Shaping a minibinder against a Streptomyces flavoprotein

A protein surface that mixes oily and polar groups poses a double problem: a binder has to cover the hydrocarbon while leaving each polar group with either water or a new partner. The site on this target, a flavoprotein from Streptomyces, is such a surface, with valines and aromatic rings lying among histidine, threonine and basic side chains. All structures and binding effects here come from computation, not measurement, and may be mistaken.

The target sequence is: MSSTAPPASASTTPAFTGRTLLLVASGAVNTVHLPYWLTWLRKQYPDVTVKVVATRSALRFTTLQALSALTSHEAILDAWPDEPRPTALHVDLVEWADSVAVYPASMHYVSRAALGLADSPSLLAVHSTDAPVVIAPSLPPRIEENPVYARHVKALEERSNVAVAPTQPAVSVTTGRKEARSSAPMWTVLAALENLRTAAGGSAEEKEERN

The starting binder, 72 residues long, is: SAEFEFVLQGQQELSVLMLEYEASRDPGEIRALQDQMRAHLREKARKAGPDGGEGFLAILAFLEQIFAKDNQ

Folding the sequences together gives this model.
Amino acid sequence: MSSTAPPASASTTPAFTGRTLLLVASGAVNTVHLPYWLTWLRKQYPDVTVKVVATRSALRFTTLQALSALTSHEAILDAWPDEPRPTALHVDLVEWADSVAVYPASMHYVSRAALGLADSPSLLAVHSTDAPVVIAPSLPPRIEENPVYARHVKALEERSNVAVAPTQPAVSVTTGRKEARSSAPMWTVLAALENLRTAAGGSAEEKEERN
Amino acid sequence: SAEFEFVLQGQQELSVLMLEYEASRDPGEIRALQDQMRAHLREKARKAGPDGGEGFLAILAFLEQIFAKDNQ
Repeated sequence: MSSTAPPASASTTPAFTGRTLLLVASGAVNTVHLPYWLTWLRKQYPDVTVKVVATRSALRFTTLQALSALTSHEAILDAWPDEPRPTALHVDLVEWADSVAVYPASMHYVSRAALGLADSPSLLAVHSTDAPVVIAPSLPPRIEENPVYARHVKALEERSNVAVAPTQPAVSVTTGRKEARSSAPMWTVLAALENLRTAAGGSAEEKEERN
Repeated sequence: SAEFEFVLQGQQELSVLMLEYEASRDPGEIRALQDQMRAHLREKARKAGPDGGEGFLAILAFLEQIFAKDNQ
């Protein structure tokens, strides 16, 4: 957990060796902060290319145009295109991304992912990729205590390339209560992605030594 | 760090204003909330300094596009 990390300056600029980061933005109010985090990523990790897929509900808090401008790459809607494509959208996403973050992940997105639903291109990509995947939830009050949510987190983390990032204390935007949980800051997400990558690299090195 | 806690607090405060804005149906309240979000982001950008403020100004630039669409 990032709260036990070394001095704050080290914990806010973690090592991250990914080159191609897919951000999936879902319908939580914390999506309004993506311009901040995209600006931060560009400044702190200039060698990382970022592309955004946004759910329709995320568009209550952002626009595809703004996300495209901030990443310098076309942001796309998380829906199956009406027009034919030469390749399937989810395959293109999986082949492109060496890192995936669902940021923020609404409770609805967490539930769909945990249940194995693939009713959008980003969900199918999340299910299909071997790349590190971090899901950063933004939650209503008391949801972390709910046994259904706990099962969903456990189900997601059964995959060795998937982690669910810890939430942060926040005021509930629906009720005004302090019990709400906002998504982790982006530096926590990058650290979690790197931990997943280095764990996988250790396993790959052990297998290659047997060759 | 205190600087990143300042950023996170500023983001949480904006989230409250954004939800009030989304819920409002009164044109006068809508305009007042737009002005409050502008003032909030400009103040956070000013207090954060040149390097830290760019992110807050990026949010503001995006929200101005939303405000322009909503005011039509």

The binder meets the target mainly through its first and third helices. Each variant makes one change to the baseline, the best design so far, and is compared with it.

I59R replaces an isoleucine on the binder's third helix that rests against target P35 and Y36. Predicted binding is far weaker, and the baseline stays. No reliable bound arrangement emerges, but the likely trouble is that arginine brings a charge to a proline and an aromatic ring, which offer little compensation for the water it must shed.

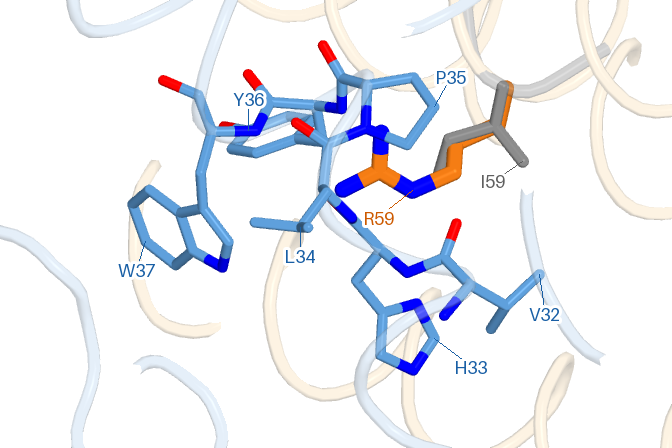
I59R is laid onto the baseline pose near target P35 and Y36, with the old side chain gray, the new one orange and target residues blue. The close-ups each come from a single predicted structure, whose polar contacts are dashed; a bond that most other predictions lack is treated as absent in the text.

Q12G removes a first-helix glutamine that hydrogen-bonds to the backbone of target P169 and touches target A170. This variant is predicted to bind much more weakly and is set aside. Its placement on the target is uncertain. Glycine has no side chain to make those contacts, and its flexibility may also loosen the helix.

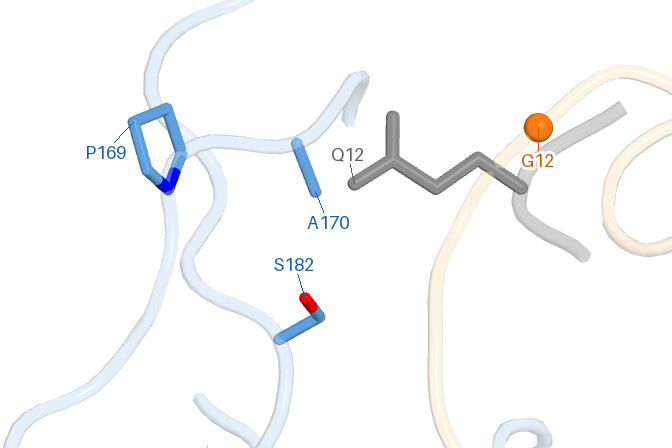
Q12G is overlaid on the baseline pose beside target P169, A170 and S182.

S15A changes a first-helix serine that lies against target V29 and hydrogen-bonds to target H33. Predicted binding weakens, so serine stays. Alanine only grazes target V29, N30 and H33. Binder M18 and E22 gain contact with target F61, but that apparently does not repay the loss of the hydroxyl's bond to the histidine.

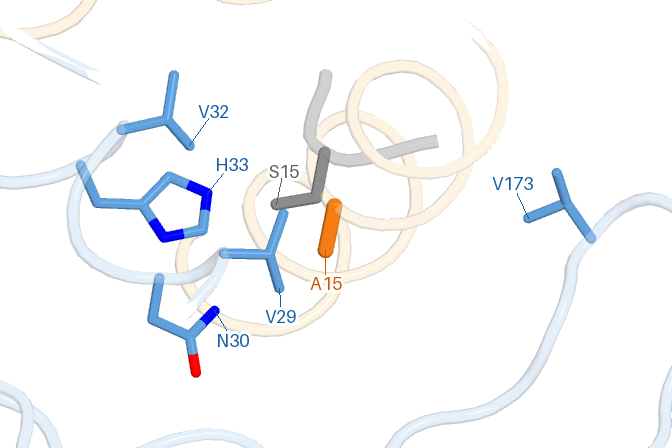
S15A is shown with target V29, N30 and H33.

Q11V alters a first-helix glutamine that leans on target H33 and makes a backbone hydrogen bond to it. The result is far weaker predicted binding, and the change is dropped. Valine keeps both interactions, although binder Q12 loses touch with target A170. The local contacts explain little; a short side chain that branches next to the backbone may suit both the helix and this space poorly.

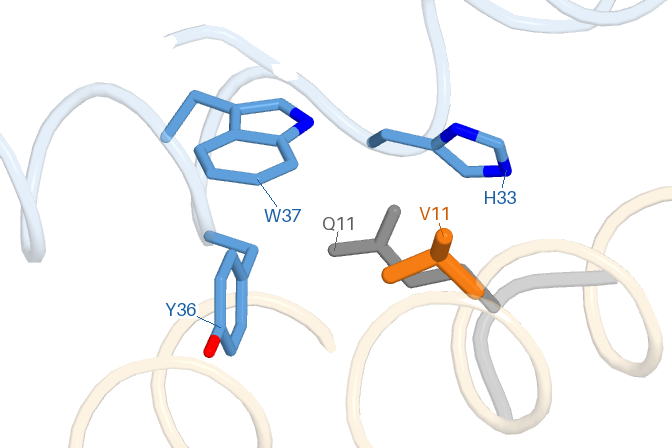
Q11V appears beside target H33, Y36 and W37.

L19M exchanges a first-helix leucine that touches target V29. Predicted binding is about the same, and leucine is retained. Methionine still meets V29 and also reaches target A180. Either oily side chain seems able to cover the valine, and an added contact need not bring added strength.

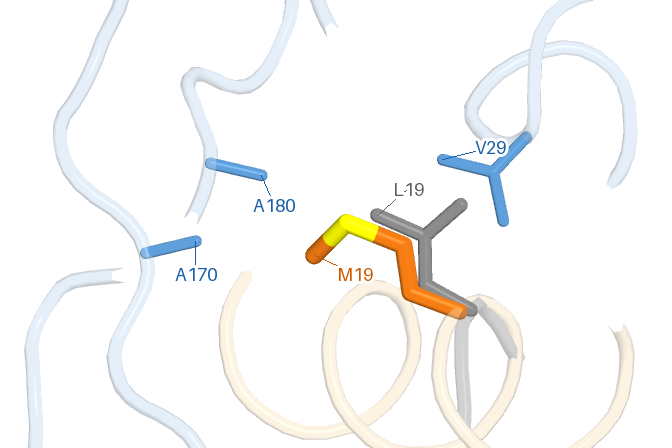
L19M is shown near target V29, A170 and A180, with the old binder laid onto the new pose.

G55L adds a side chain to a third-helix glycine that only brushes target P35, Y36 and T39. Binding is predicted to be far weaker, leaving the baseline as it is. The variant cannot be placed with confidence. Glycine probably lets the helix approach closely, in a gap too narrow for leucine.

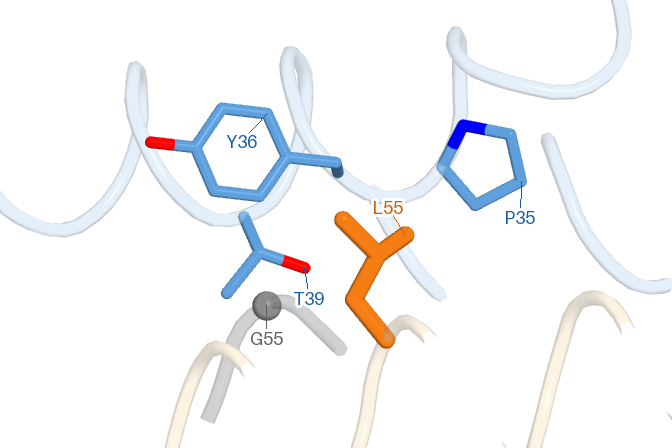
G55L is drawn with target P35, Y36 and T39.

V7W enlarges a first-helix valine that sits against target Y36. Predicted binding becomes much weaker, so valine remains. There is no dependable model of this complex, but tryptophan's double ring may simply be too large for the space beside the tyrosine.

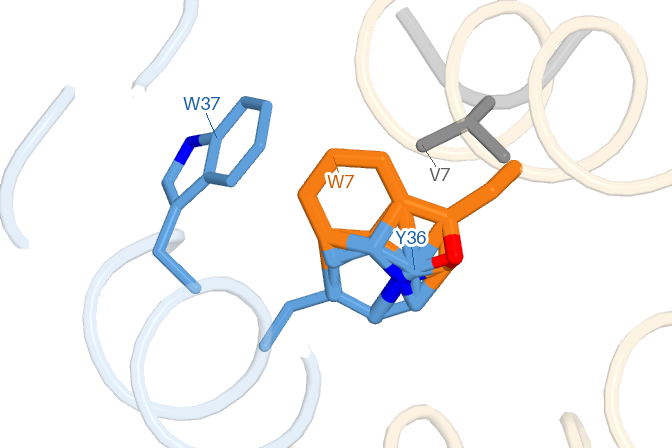
V7W is shown next to target Y36 and W37.

Q12I returns to the binder glutamine that bonds to the backbone of target P169 and touches target A170. The variant is far weaker in predicted binding and is discarded. It settles into no clear position. Isoleucine supplies bulk that glycine lacks, yet neither serves, which suggests that glutamine's reach or polar tip matters in this baseline.

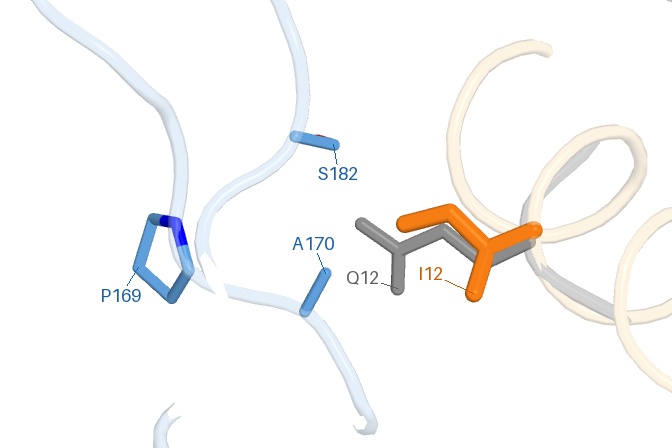
Q12I is laid onto the baseline pose near target P169, A170 and S182.

F4P replaces a phenylalanine near the start of the first helix that contacts target T12 and W187. Predicted binding is stronger, and this variant becomes the baseline. Proline keeps the W187 contact, and the binder shifts: its Q12, V16 and L17 now meet target S182, A180 and V173, respectively, while its E54 loses salt bridges to target R42 and K43. Proline is often tolerated in a helix's first turn and fits well against tryptophan, though the gain may come from the shift as a whole.

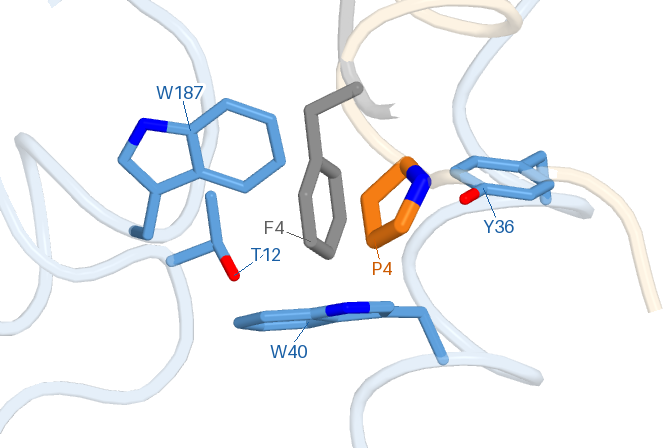
F4P appears with target T12, Y36, W40 and W187.

E22R reverses the charge of a first-helix glutamate that forms a salt bridge with target R60. The prediction is for stronger binding, so the change joins F4P in the baseline. The new arginine hydrogen-bonds to the backbone of R60. The binder moves again, bringing its P4, L14 and S15 against target T12, V32 and V29, respectively, while its Q12 and V16 give up their recent gains. A long side chain that donates a bond to the backbone may allow better seating than the salt bridge does.

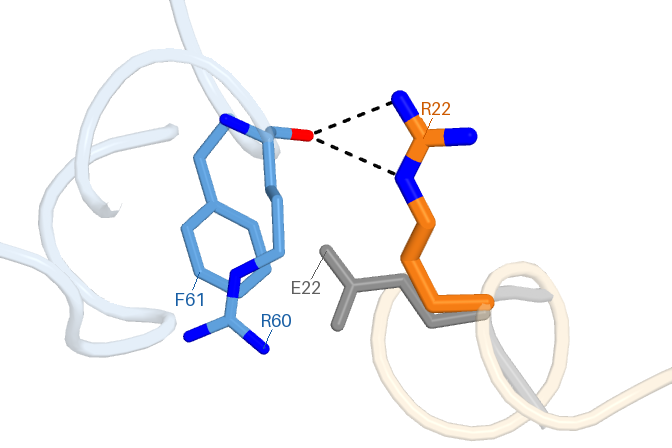
E22R is shown beside target R60 and F61, with the old binder laid onto the new pose.

Q11N shortens the binder glutamine that now rests on target H33 and W37 and retains its backbone bond to H33. Much weaker binding is predicted, and glutamine stays. No trustworthy pose is found. Asparagine carries the same amide on a chain one carbon shorter, so reach seems to matter more than the amide alone.

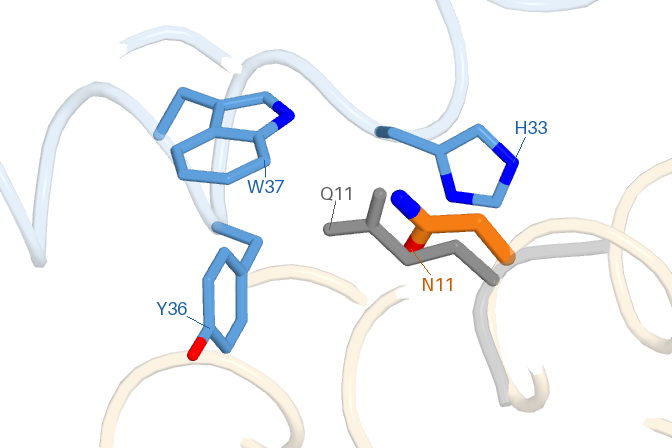
Q11N is drawn near target H33, Y36 and W37.

F62A trims a third-helix phenylalanine that contacts target P35, F61, T62, T63 and A66. Predicted binding strengthens, and the change is carried forward. Alanine makes only glancing contact there, but binder V16, L19 and R22 now lie against target V171, V173 and R60, respectively. The ring may act as a wedge, and removing it may let the first helix settle.

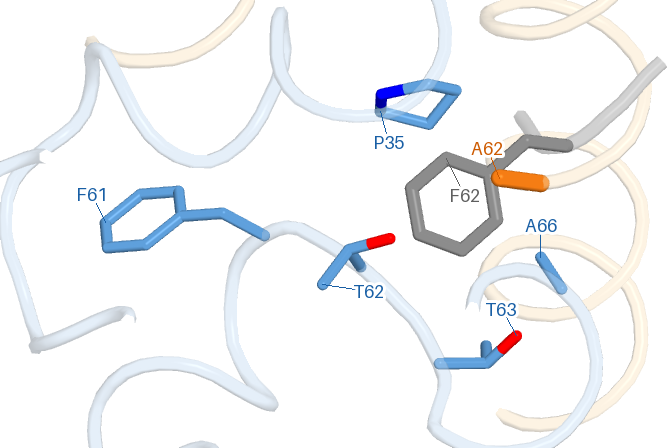
F62A is shown among target P35, F61, T62, T63 and A66.

R22K swaps the binder arginine that lies along target R60, close to its like charge, and bonds to its backbone. Predicted binding is essentially unchanged, so the baseline keeps arginine. Lysine preserves both the contact and the hydrogen bond, consistent with a position that wants a long hydrogen-bond donor of either kind.

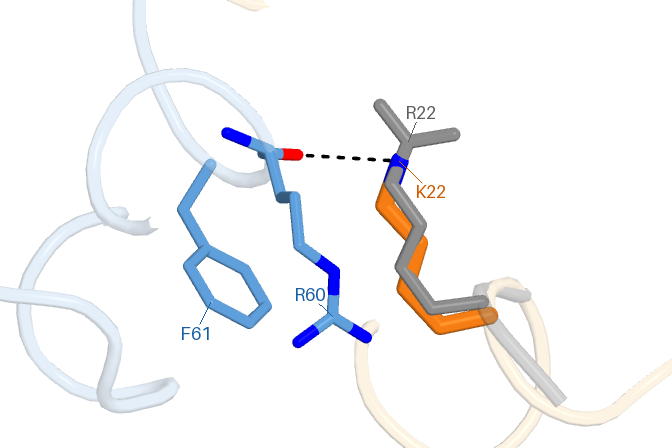
R22K appears beside target R60 and F61.

M18K changes a first-helix methionine nestled against target V29, V32 and F61. This makes predicted binding weaker, and methionine is kept. Lysine touches the same residues and bonds to the backbone of target R60, but binder R22 loses its own bond there. The likely net effect is to trade one hydrogen bond for another while putting a charge on an oily patch.

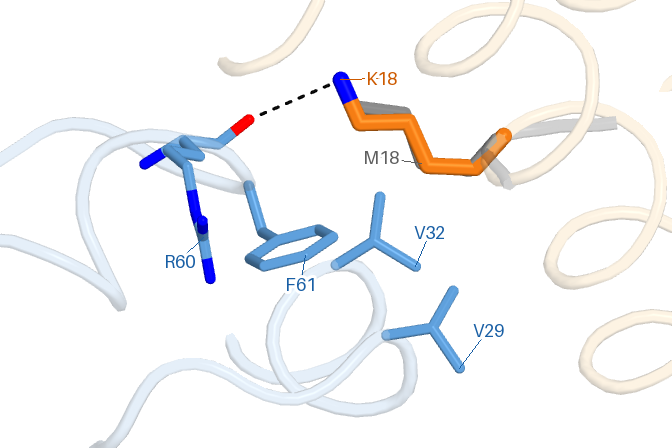
M18K is drawn with target V29, V32, R60 and F61.

Q11Y puts a ring in place of the binder glutamine that contacts target H33 and W37. Weaker predicted binding follows, and the baseline stands. Tyrosine keeps those contacts, hydrogen-bonds to W37 and reaches target S182. Around it, binder V7 takes over from L8 against target W37 and W187, and binder V16 leaves target V171. Making room for the ring may cost more than its contacts return.

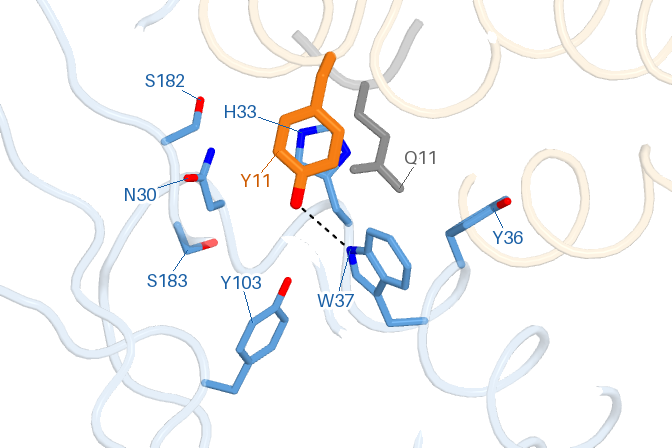
Q11Y is shown with target H33, Y36, W37 and S182.

Q11M gives the same binder position, against target H33 and W37, a sulfur-containing side chain. Predicted binding holds about level, and glutamine remains. Methionine keeps both contacts and the backbone bond, and also touches target Y36. Since valine, asparagine and tyrosine all fall short, the position appears to need a slender, flexible chain of roughly glutamine's length, polar or not.

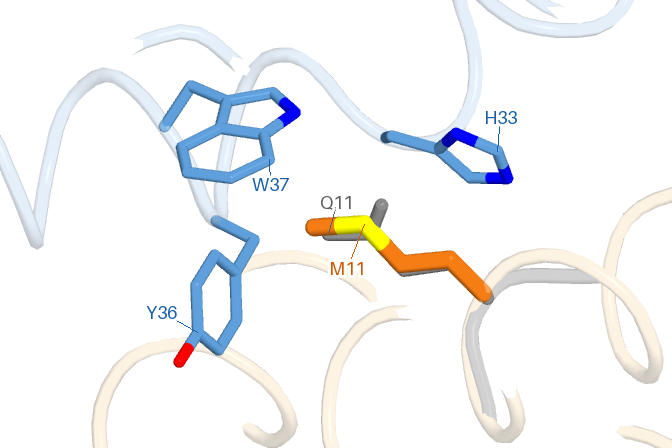
Q11M appears near target H33, Y36 and W37.

The best design overall carries F4P, E22R and F62A. Its predicted binding is far stronger than that of the starting binder, and its interface is modelled with confidence.

Its sequence is: SAEPEFVLQGQQELSVLMLEYRASRDPGEIRALQDQMRAHLREKARKAGPDGGEGFLAILAALEQIFAKDNQ

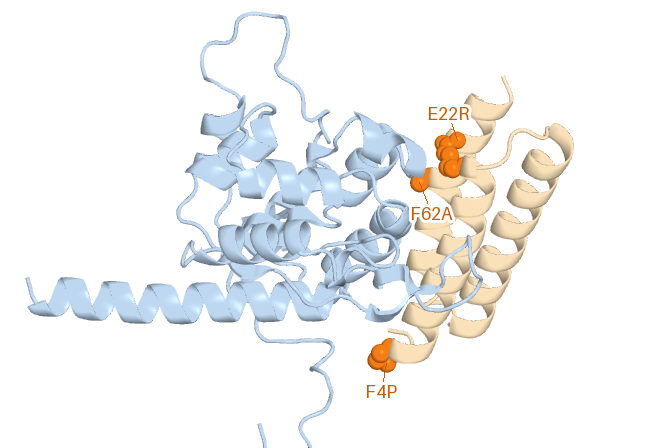
The whole final complex is shown with the target pale blue, the binder pale orange and the side chains changed by F4P, E22R and F62A as orange spheres.

The predictions favor a first helix whose side chains match the target closely in size. Proline at binder position 4 meets target W187, valine at 7 meets Y36, and glutamine or methionine at 11 lies across H33 and W37. Binder S15 supplies a hydroxyl for target H33. Glutamine is preferred to glycine or isoleucine at binder position 12, although the final model retains its contact with target A170 without the bond to P169. Binder positions 18 and 19 suit oily side chains over target V29, and position 22 suits arginine or lysine reaching the backbone of target R60.

On the binder's third helix, the predictions favor hydrophobic I59 against target Y36, flanked by small residues: glycine at 55 and alanine at 62. They disfavor positive charge at binder positions 18 and 59, large side chains at 7, 55 and 62, and short chains or a tyrosine ring at 11. Above all, they appear to reward a good fit of the whole binder, even at the price of a salt bridge or a broad aromatic contact.